Tuning a minibinder against an ABC transporter

The target is an ABC transporter from Alcanivorax hongdengensis, possibly a single domain of it. The site centres on a β-strand, with a short helix before it and a loop after it. No binder here was made or assayed, so all structures and binding outcomes are computed.

Target sequence: MDEAERCHRLAILQRGRLMTEGSPEQLKHELPAVPLLVQTPTPRKAQQVIRDLDGVFSSVQIGASLRVLVTEADRQQTIDQALRRAGINASVAPTDANLEDVFVAATHHQQAREGQPS

The starting binder, 91 residues long: PSRREELDELFRRVIERLGAAIREMGLGVEVLPRAVLELHPSPEVSTITVRFYLADGRVIVRTFEIDPRLSVAESADRIMADLRAVLRRLQ

The two are predicted to dock like this:
Amino acid sequence: MDEAERCHRLAILQRGRLMTEGSPEQLKHELPAVPLLVQTPTPRKAQQVIRDLDGVFSSVQIGASLRVLVTEADRQQTIDQALRRAGINASVAPTDANLEDVFVAATHHQQAREGQPS
Amino acid sequence: PSRREELDELFRRVIERLGAAIREMGLGVEVLPRAVLELHPSPEVSTITVRFYLADGRVIVRTFEIDPRLSVAESADRIMADLRAVLRRLQ
């Protein structure tokens, strides 16, 4: 039963072009980015601070949280420091990748970056 | 070809043909920023699901049960007829 998930295939189209394709697990595993969760009572202010930092692909508000997609894991400390300097009460931690993260990463690179064998 | 190879080929054809249709109809990011296609193989009934994420926030979902008695070409034609009808409503 668990083998069915590995046989499942996804494809993402933007502007009628194939941006990425693969299994859910392959796409999330090979994500060339690190998803972070920022929890804060002031998510809009936090987003304004974060959006222009080096190595930030995107930030999306979900309730009182932001999902922030960054180039590499050391950006966690950079974001934490920037929020502290701005006086923003927040916690920043890694979170599990999802398929929206895959879409965002592929769109920012303007080409499919498939690391999986076909 | 095996059943899985036929499902993979069907999926490839639908991806290619849907992409071409979106481009031919001029549906840019201001109307249809994203479409996600999903192949669910199953010993009972395999499906293809297509989700159109519209710029206004709506999501249109179509799910197609694959009839193993049809050829890949027949299945692709039936799926694409439905998907083109969806796209025409967005123009």

The binder's first strand pairs with the target's: binder A35, L37 and L39 make backbone hydrogen bonds to target L13, A11 and R9. The binder's first helix lies alongside, its D8 forming a salt bridge with target R9 and its I22 and R23 meeting the loop at target G16. Each trial mutates the incumbent, the best binder so far.

Trial 1, F11L + I22R, may render the binder far less potent at binding than the incumbent. Binder F11 covered target R9, L10 and A11, and I22 rested on target G16. The variant has no reliable pose, so its contacts cannot be read. Lost aromatic surface could be responsible, as could an arginine brought near target R15 and R17.

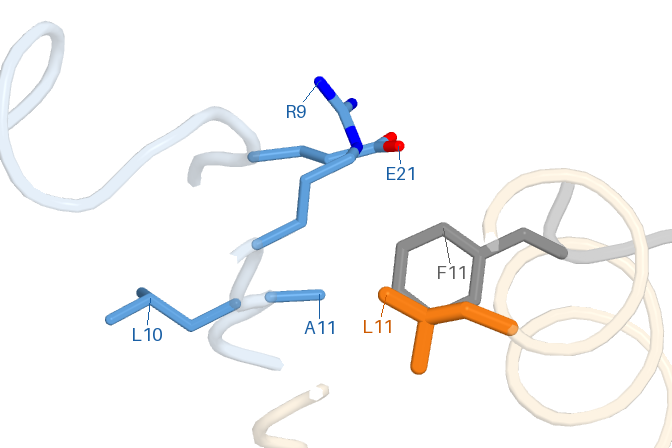
F11L beside target R9, L10, A11 and E21, with the old side chain gray, the new one orange and target residues blue. Throughout, dashed lines are the polar contacts of just the one model drawn; the text follows the consensus of the predictions, so the two can differ.

In trial 2, predicted binding strength for R4A + L37A seems level with the incumbent's. Helical position 4 gives up a hydrogen bond to the backbone of target C7, but also removes a positive charge near target R9. A37 loses the leucine's packing on target A11 and L13 while keeping its backbone bond, which suggests the main chain matters more here. The incumbent stays.

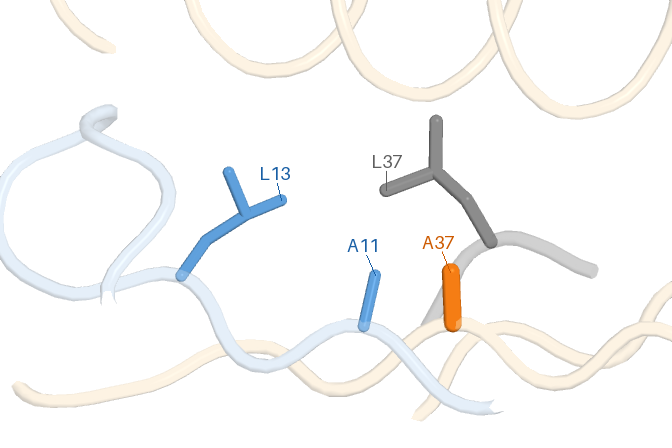
L37A with target A11 and L13.

In trial 3, the D8E + F11V form is expected to grip the target about as tightly, and is not kept. The longer acid still pairs with target R9. Valine loses the ring's contacts and only grazes target E21, while binder I15 picks up target L18. Position 11 can apparently do without its ring, which shifts suspicion in trial 1 toward I22R.

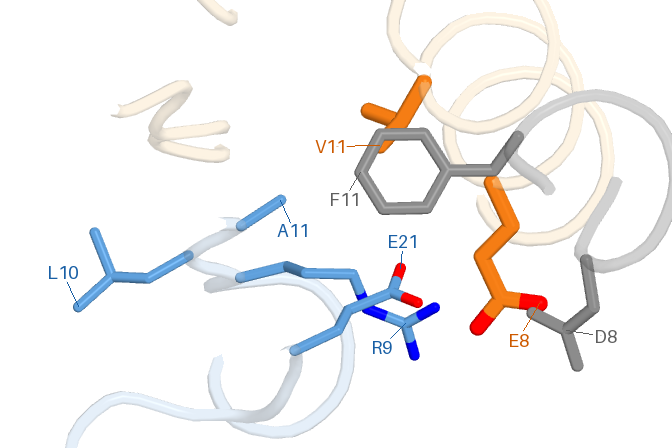
F11V and D8E with target R9, L10, A11 and E21.

Trial 4 is V29Q + R34W, and computed binding holds. The glutamine, in a binder loop, retains little of the valine's contact with target R15. On the strand, tryptophan keeps the arginine's contact with target I12 and adds Q14, A106 and T107. That extra surface brings no net gain, so the incumbent remains.

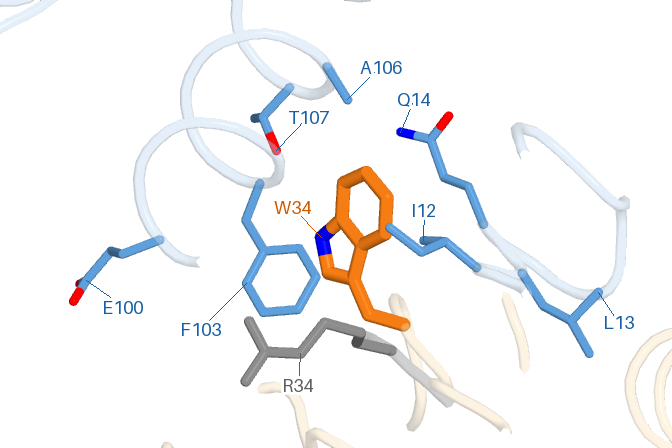
R34W with target I12, Q14, A106 and T107.

For trial 5, the model says D8E + I22L + L37V leaves the interface about as strong, and the incumbent stands. Binder E8 has no lasting contact this time, L22 sits on target G16 as isoleucine did, and V37 keeps only the backbone bond to target A11. Neither the salt bridge nor the leucine at 37 looks essential.

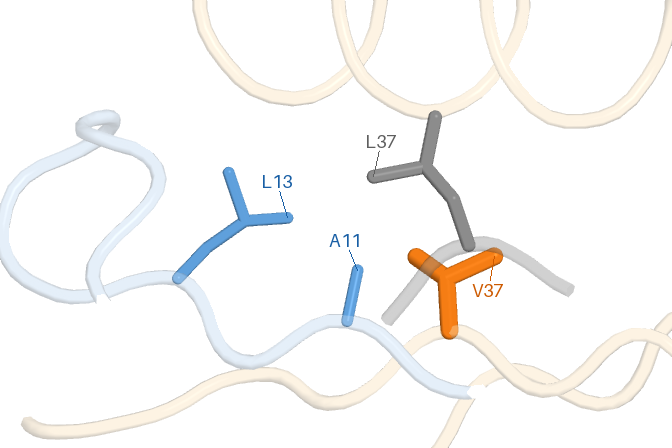
L37V with target A11 and L13.

Trial 6 puts V29L + H40Y + Y53H on the binder, and predicted affinity increases. Leucine, longer than valine, spans target Q14 as well as R15. At the far end of the binder's strand, H40 lay on target H8; tyrosine instead packs against target R6 and C7 and hydrogen-bonds to the backbone of E3. Position 53, on the second strand, makes no consistent contact either way. Better anchoring at both ends of the strand is a plausible reason, though no mutation is isolated. This becomes the incumbent.

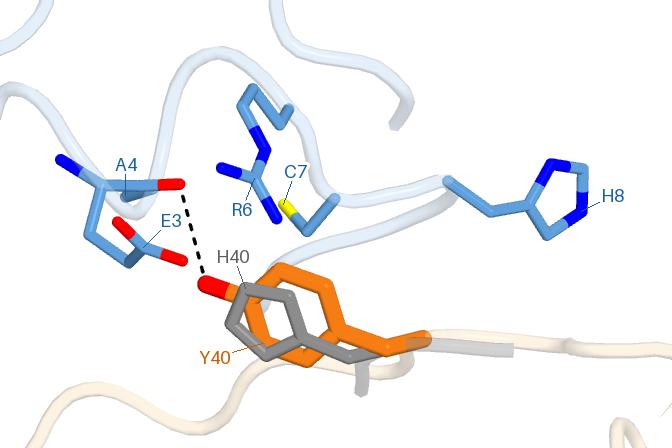
H40Y with target E3, R6, C7 and H8.

Trial 7, D8E + P33K + A81R, may leave the binder about equally potent at binding. Binder E8 trades the salt bridge to target R9 for a hydrogen bond to target H8. K33, at the start of the strand, keeps the proline's backbone bond to target Q14, and position 81 on the second helix stays off the interface. None is carried forward.

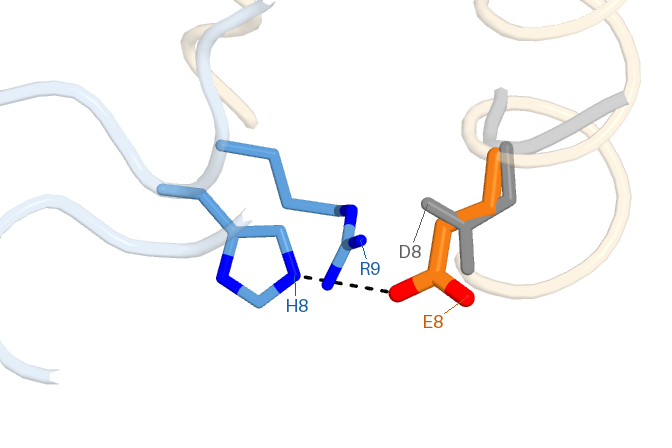
D8E with target H8 and R9.

In trial 8, modelled binding strength for E6L + A81R seems level with the incumbent's. Neither helical position engages the target before or after, so the altered charges have no obvious partner. The incumbent is unchanged.

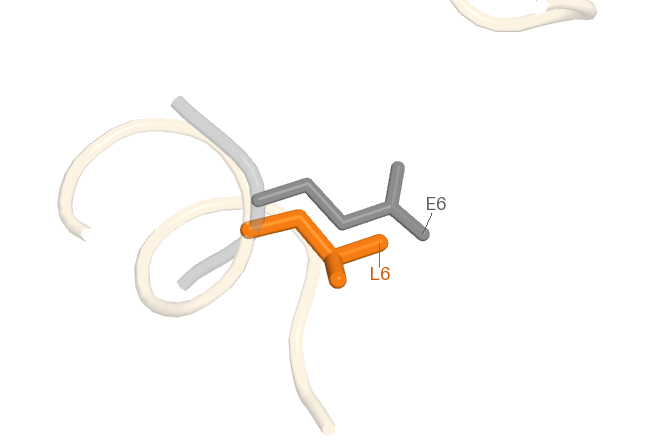
E6L, with no target residue close enough to draw.

In trial 9, the R4W + G19L form is predicted to grip less tightly, and is dropped. Binder W4 hydrogen-bonds to target E3 and packs on E3, A4 and C7, where arginine only brushed H8. G19, in the first helix, sat lightly against target L13 and G16; leucine presses on both and on R17. The pose shifts, and binder I22 loses target G16 while L29 and P33 lose Q14. The added bulk probably displaces the helix.

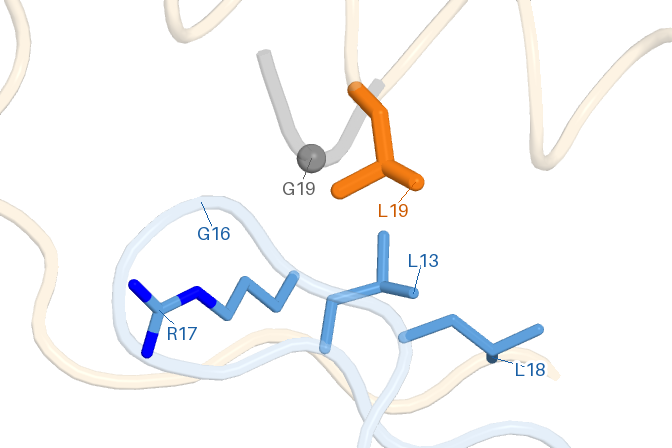
G19L with target L13, G16 and R17.

Trial 10 is L37Q + L39H, and computed binding worsens sharply, with no dependable pose. Both leucines made backbone bonds in the paired strand, L37 to target A11 and L39 to target H8 and R9. More polar side chains may destabilize that arrangement. Since 37 accepted smaller nonpolar residues, the cause could be polarity there or the loss of L39. The incumbent stays.

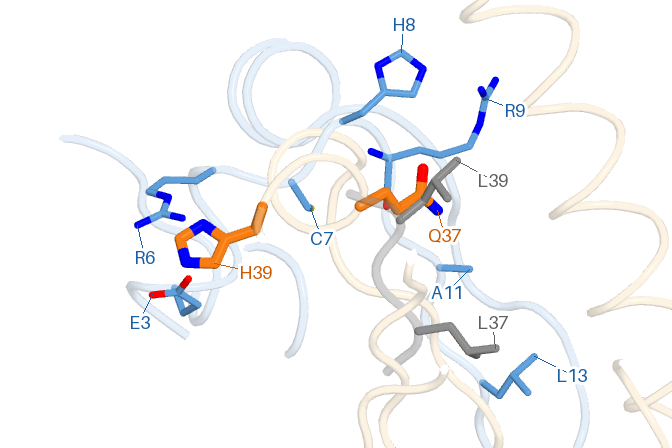
L39H and L37Q laid onto the earlier pose, with target H8, R9, A11 and L13.

For trial 11, the model says R4K + D8S + E38S leaves the interface roughly intact. Binder K4 skims target H8 as arginine did, S8 gives up the salt bridge, and S38 on the strand keeps target C7 but loses A4. These charged side chains appear to contribute little overall, and the incumbent is retained.

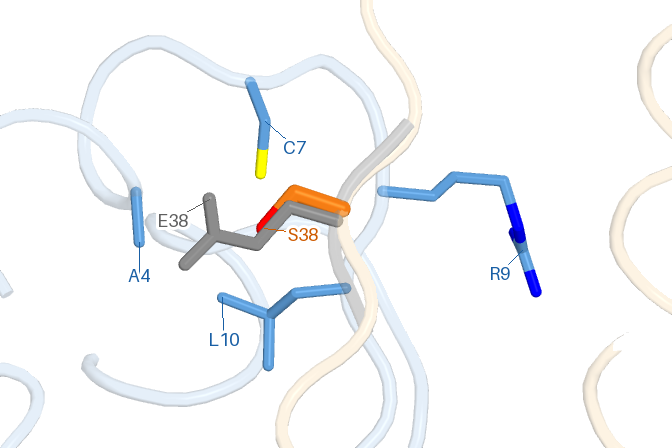
E38S with target A4, C7, R9 and L10.

Trial 12 puts P33K + R34A on the binder, and predicted affinity rises. In the incumbent, R34 forms a salt bridge with target E100 and touches F103, on a target helix. Alanine forfeits the bridge but keeps F103, which binder K33, V36 and H53 now also contact; K33 retains the backbone bond to target Q14. Trimming the arginine may let the binder's sheet settle around that ring. P33K brought no gain in trial 7, pointing to R34A or the combination. This is the new incumbent.

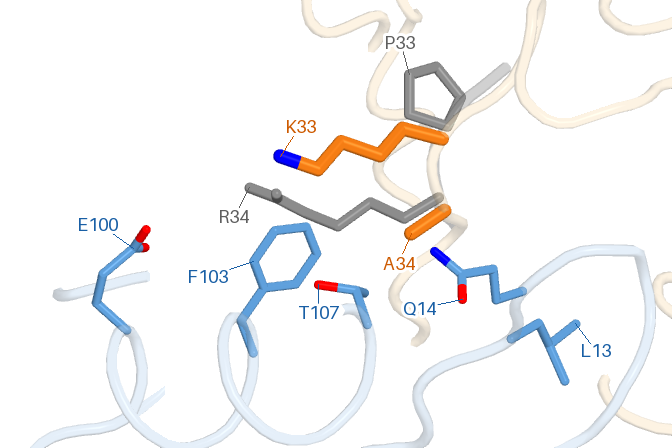
R34A and P33K with target Q14, E100 and F103.

Trial 13, G19F + V36A, may render the binder much less potent at binding, and is discarded. Binder F19 lands on target G16 and R17, and binder R23 loses its hydrogen bond and packing at G16. On the strand, A36 gives up the valine's contacts with target M1 and F103, only brushing L10 and A11. Crowding at the loop and lost hydrophobic contact could both contribute.

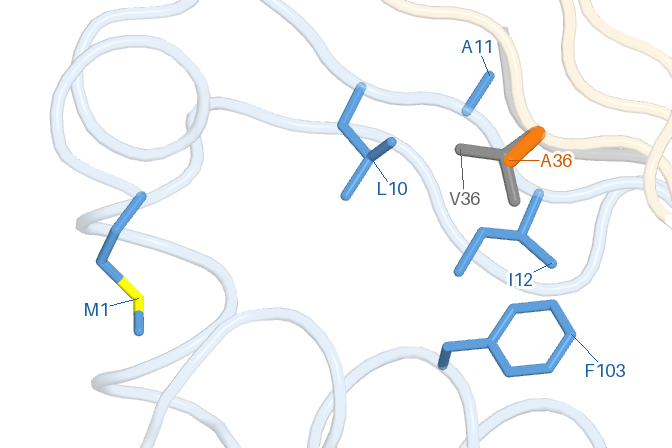
V36A with target M1, L10, A11 and F103.

In trial 14, predicted binding strength for Y40D + P41D seems lower than the incumbent's. Binder D40 forms a salt bridge with target R6 but loses the tyrosine's packing and its bond to target E3. D41, just past the strand, moves from target H8 to a backbone bond with C7, while binder L39 loses its bond to H8. The new polar contacts apparently fail to replace the tyrosine and proline, and the incumbent stays.

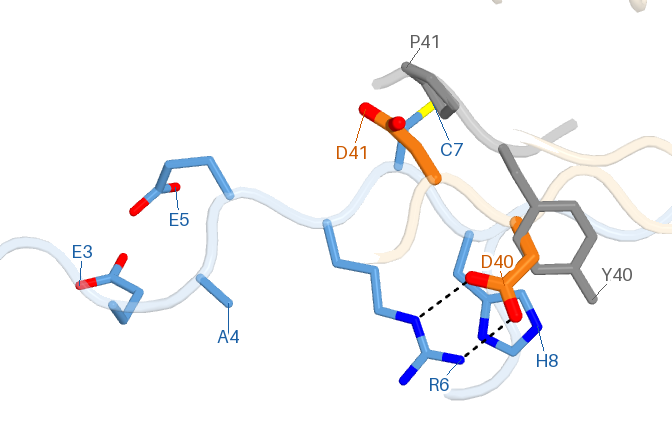
Y40D and P41D with target E3, R6, C7 and H8.

In trial 15, the G19A + L37M + L39E form is expected to grip far less tightly, and is rejected. The strand slips by one residue, so binder A34, V36 and E38 now make the backbone bonds to target L13, A11 and R9. M37 ends up on target C7 and L10, E39 on R6 and C7, and A19 packs on L13. Binder L29 and K33 lose their hold on the Q14 end. The original residues seem to help set the register, though their shares cannot be separated.

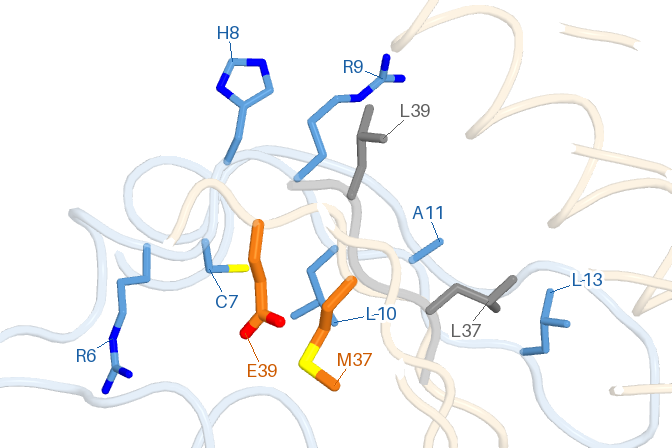
L37M and L39E with target R6, C7, R9, L10, A11 and L13.

Trial 16 is L29V + E30N, and computed binding worsens. Back at valine, binder position 29 loses target Q14 and scarcely reaches R15, while its loop neighbour 30 has no stable contact in either form. Binder Y40 also loses its bond to target E3. The result supports a role for the leucine's reach, and the incumbent keeps it.

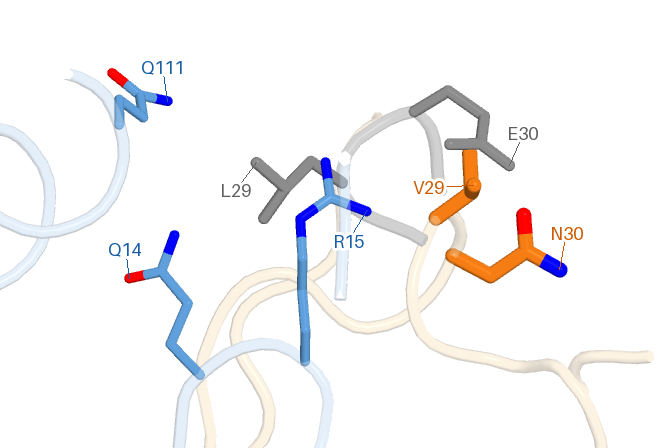
L29V and E30N with target Q14, R15 and Q111.

For trial 17, the model says D8N + A34V weakens the interface greatly, so neither is kept. Binder N8 loses the salt bridge to target R9, but serine did so without penalty. V34 touches target F103 and T107, while binder H53 loses F103. Size alone is a poor explanation, since tryptophan was tolerated at 34 in an earlier background. Branching next to the backbone may fit badly, but the contacts do not fully explain so large a drop.

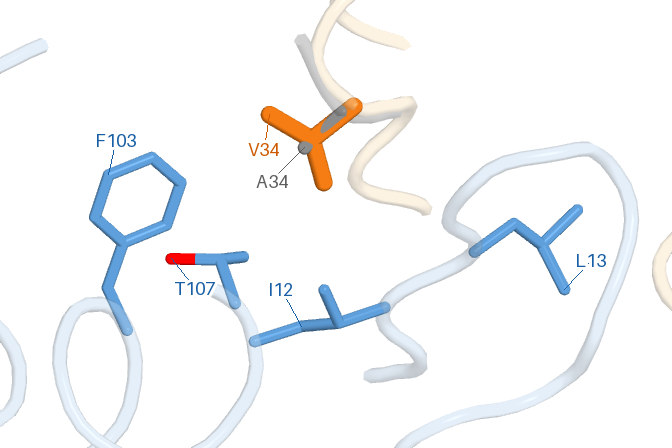
A34V with target I12, L13, F103 and T107.

Trial 18 puts L29I + L39Q + P41V on the binder; predicted affinity decreases, and the incumbent stays. The pose shifts, leaving binder I29 and V41 without their former partners, target Q14 and R15 for one and H8 for the other. Q39 touches target H8 but loses the backbone bonds to H8 and R9. Every replacement of L39 has accompanied a disturbed pose, though always alongside other mutations.

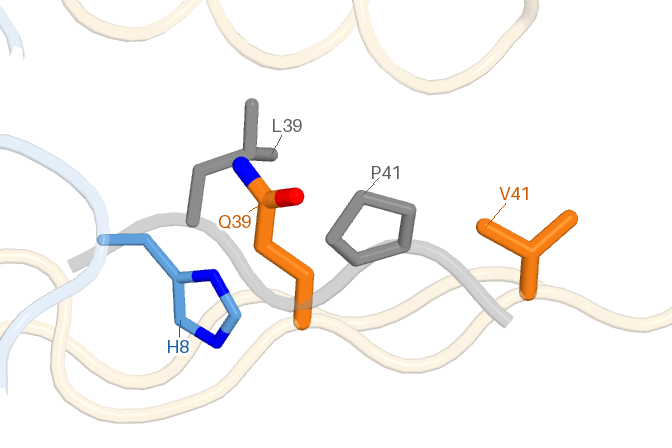
L39Q and P41V with target H8, the old binder laid onto the new pose.

The best binder is that of trial 12, carrying V29L + P33K + R34A + H40Y + Y53H. It is predicted to bind far better than the start, with a confidently modelled interface that also includes a salt bridge from binder R51 to target E3.

Final sequence: PSRREELDELFRRVIERLGAAIREMGLGLEVLKAAVLELYPSPEVSTITVRFHLADGRVIVRTFEIDPRLSVAESADRIMADLRAVLRRLQ

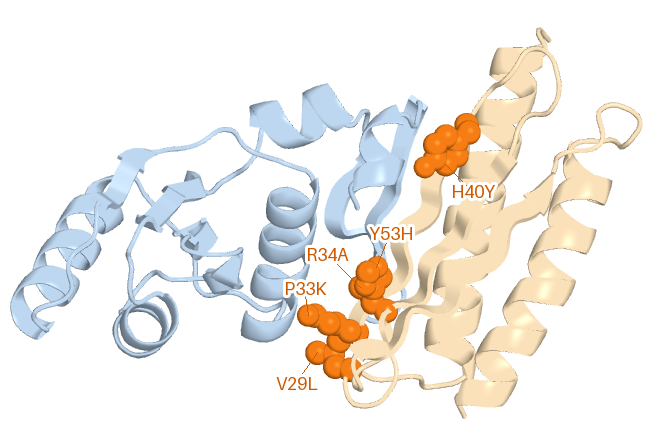
The final complex, target pale blue and binder pale orange, with side chains that differ from the start as orange spheres.

For this target, the predictions favor a strand paired in register through binder positions 35, 37 and 39, with a nonpolar residue at 37 and leucine at 39. At one end, they favor leucine at 29 against target Q14 and R15, and alanine at 34 with K33, V36 and H53 around target F103. At the other, they favor tyrosine at 40 against target E3, R6 and C7, followed by proline. The binder's helix does best with glycine at 19 and an aliphatic residue at 22, close to target G16, while its charges at 4 and 8 look optional.

The changes to avoid, all inferred from combined mutations, are any side chain at binder position 19, arginine at 22, β-branching at 29 or 34, trimming V36, polar residues at 39, and acids at 40 and 41. Extra contacts alone are not predicted to help, least of all when they disturb the strand pairing.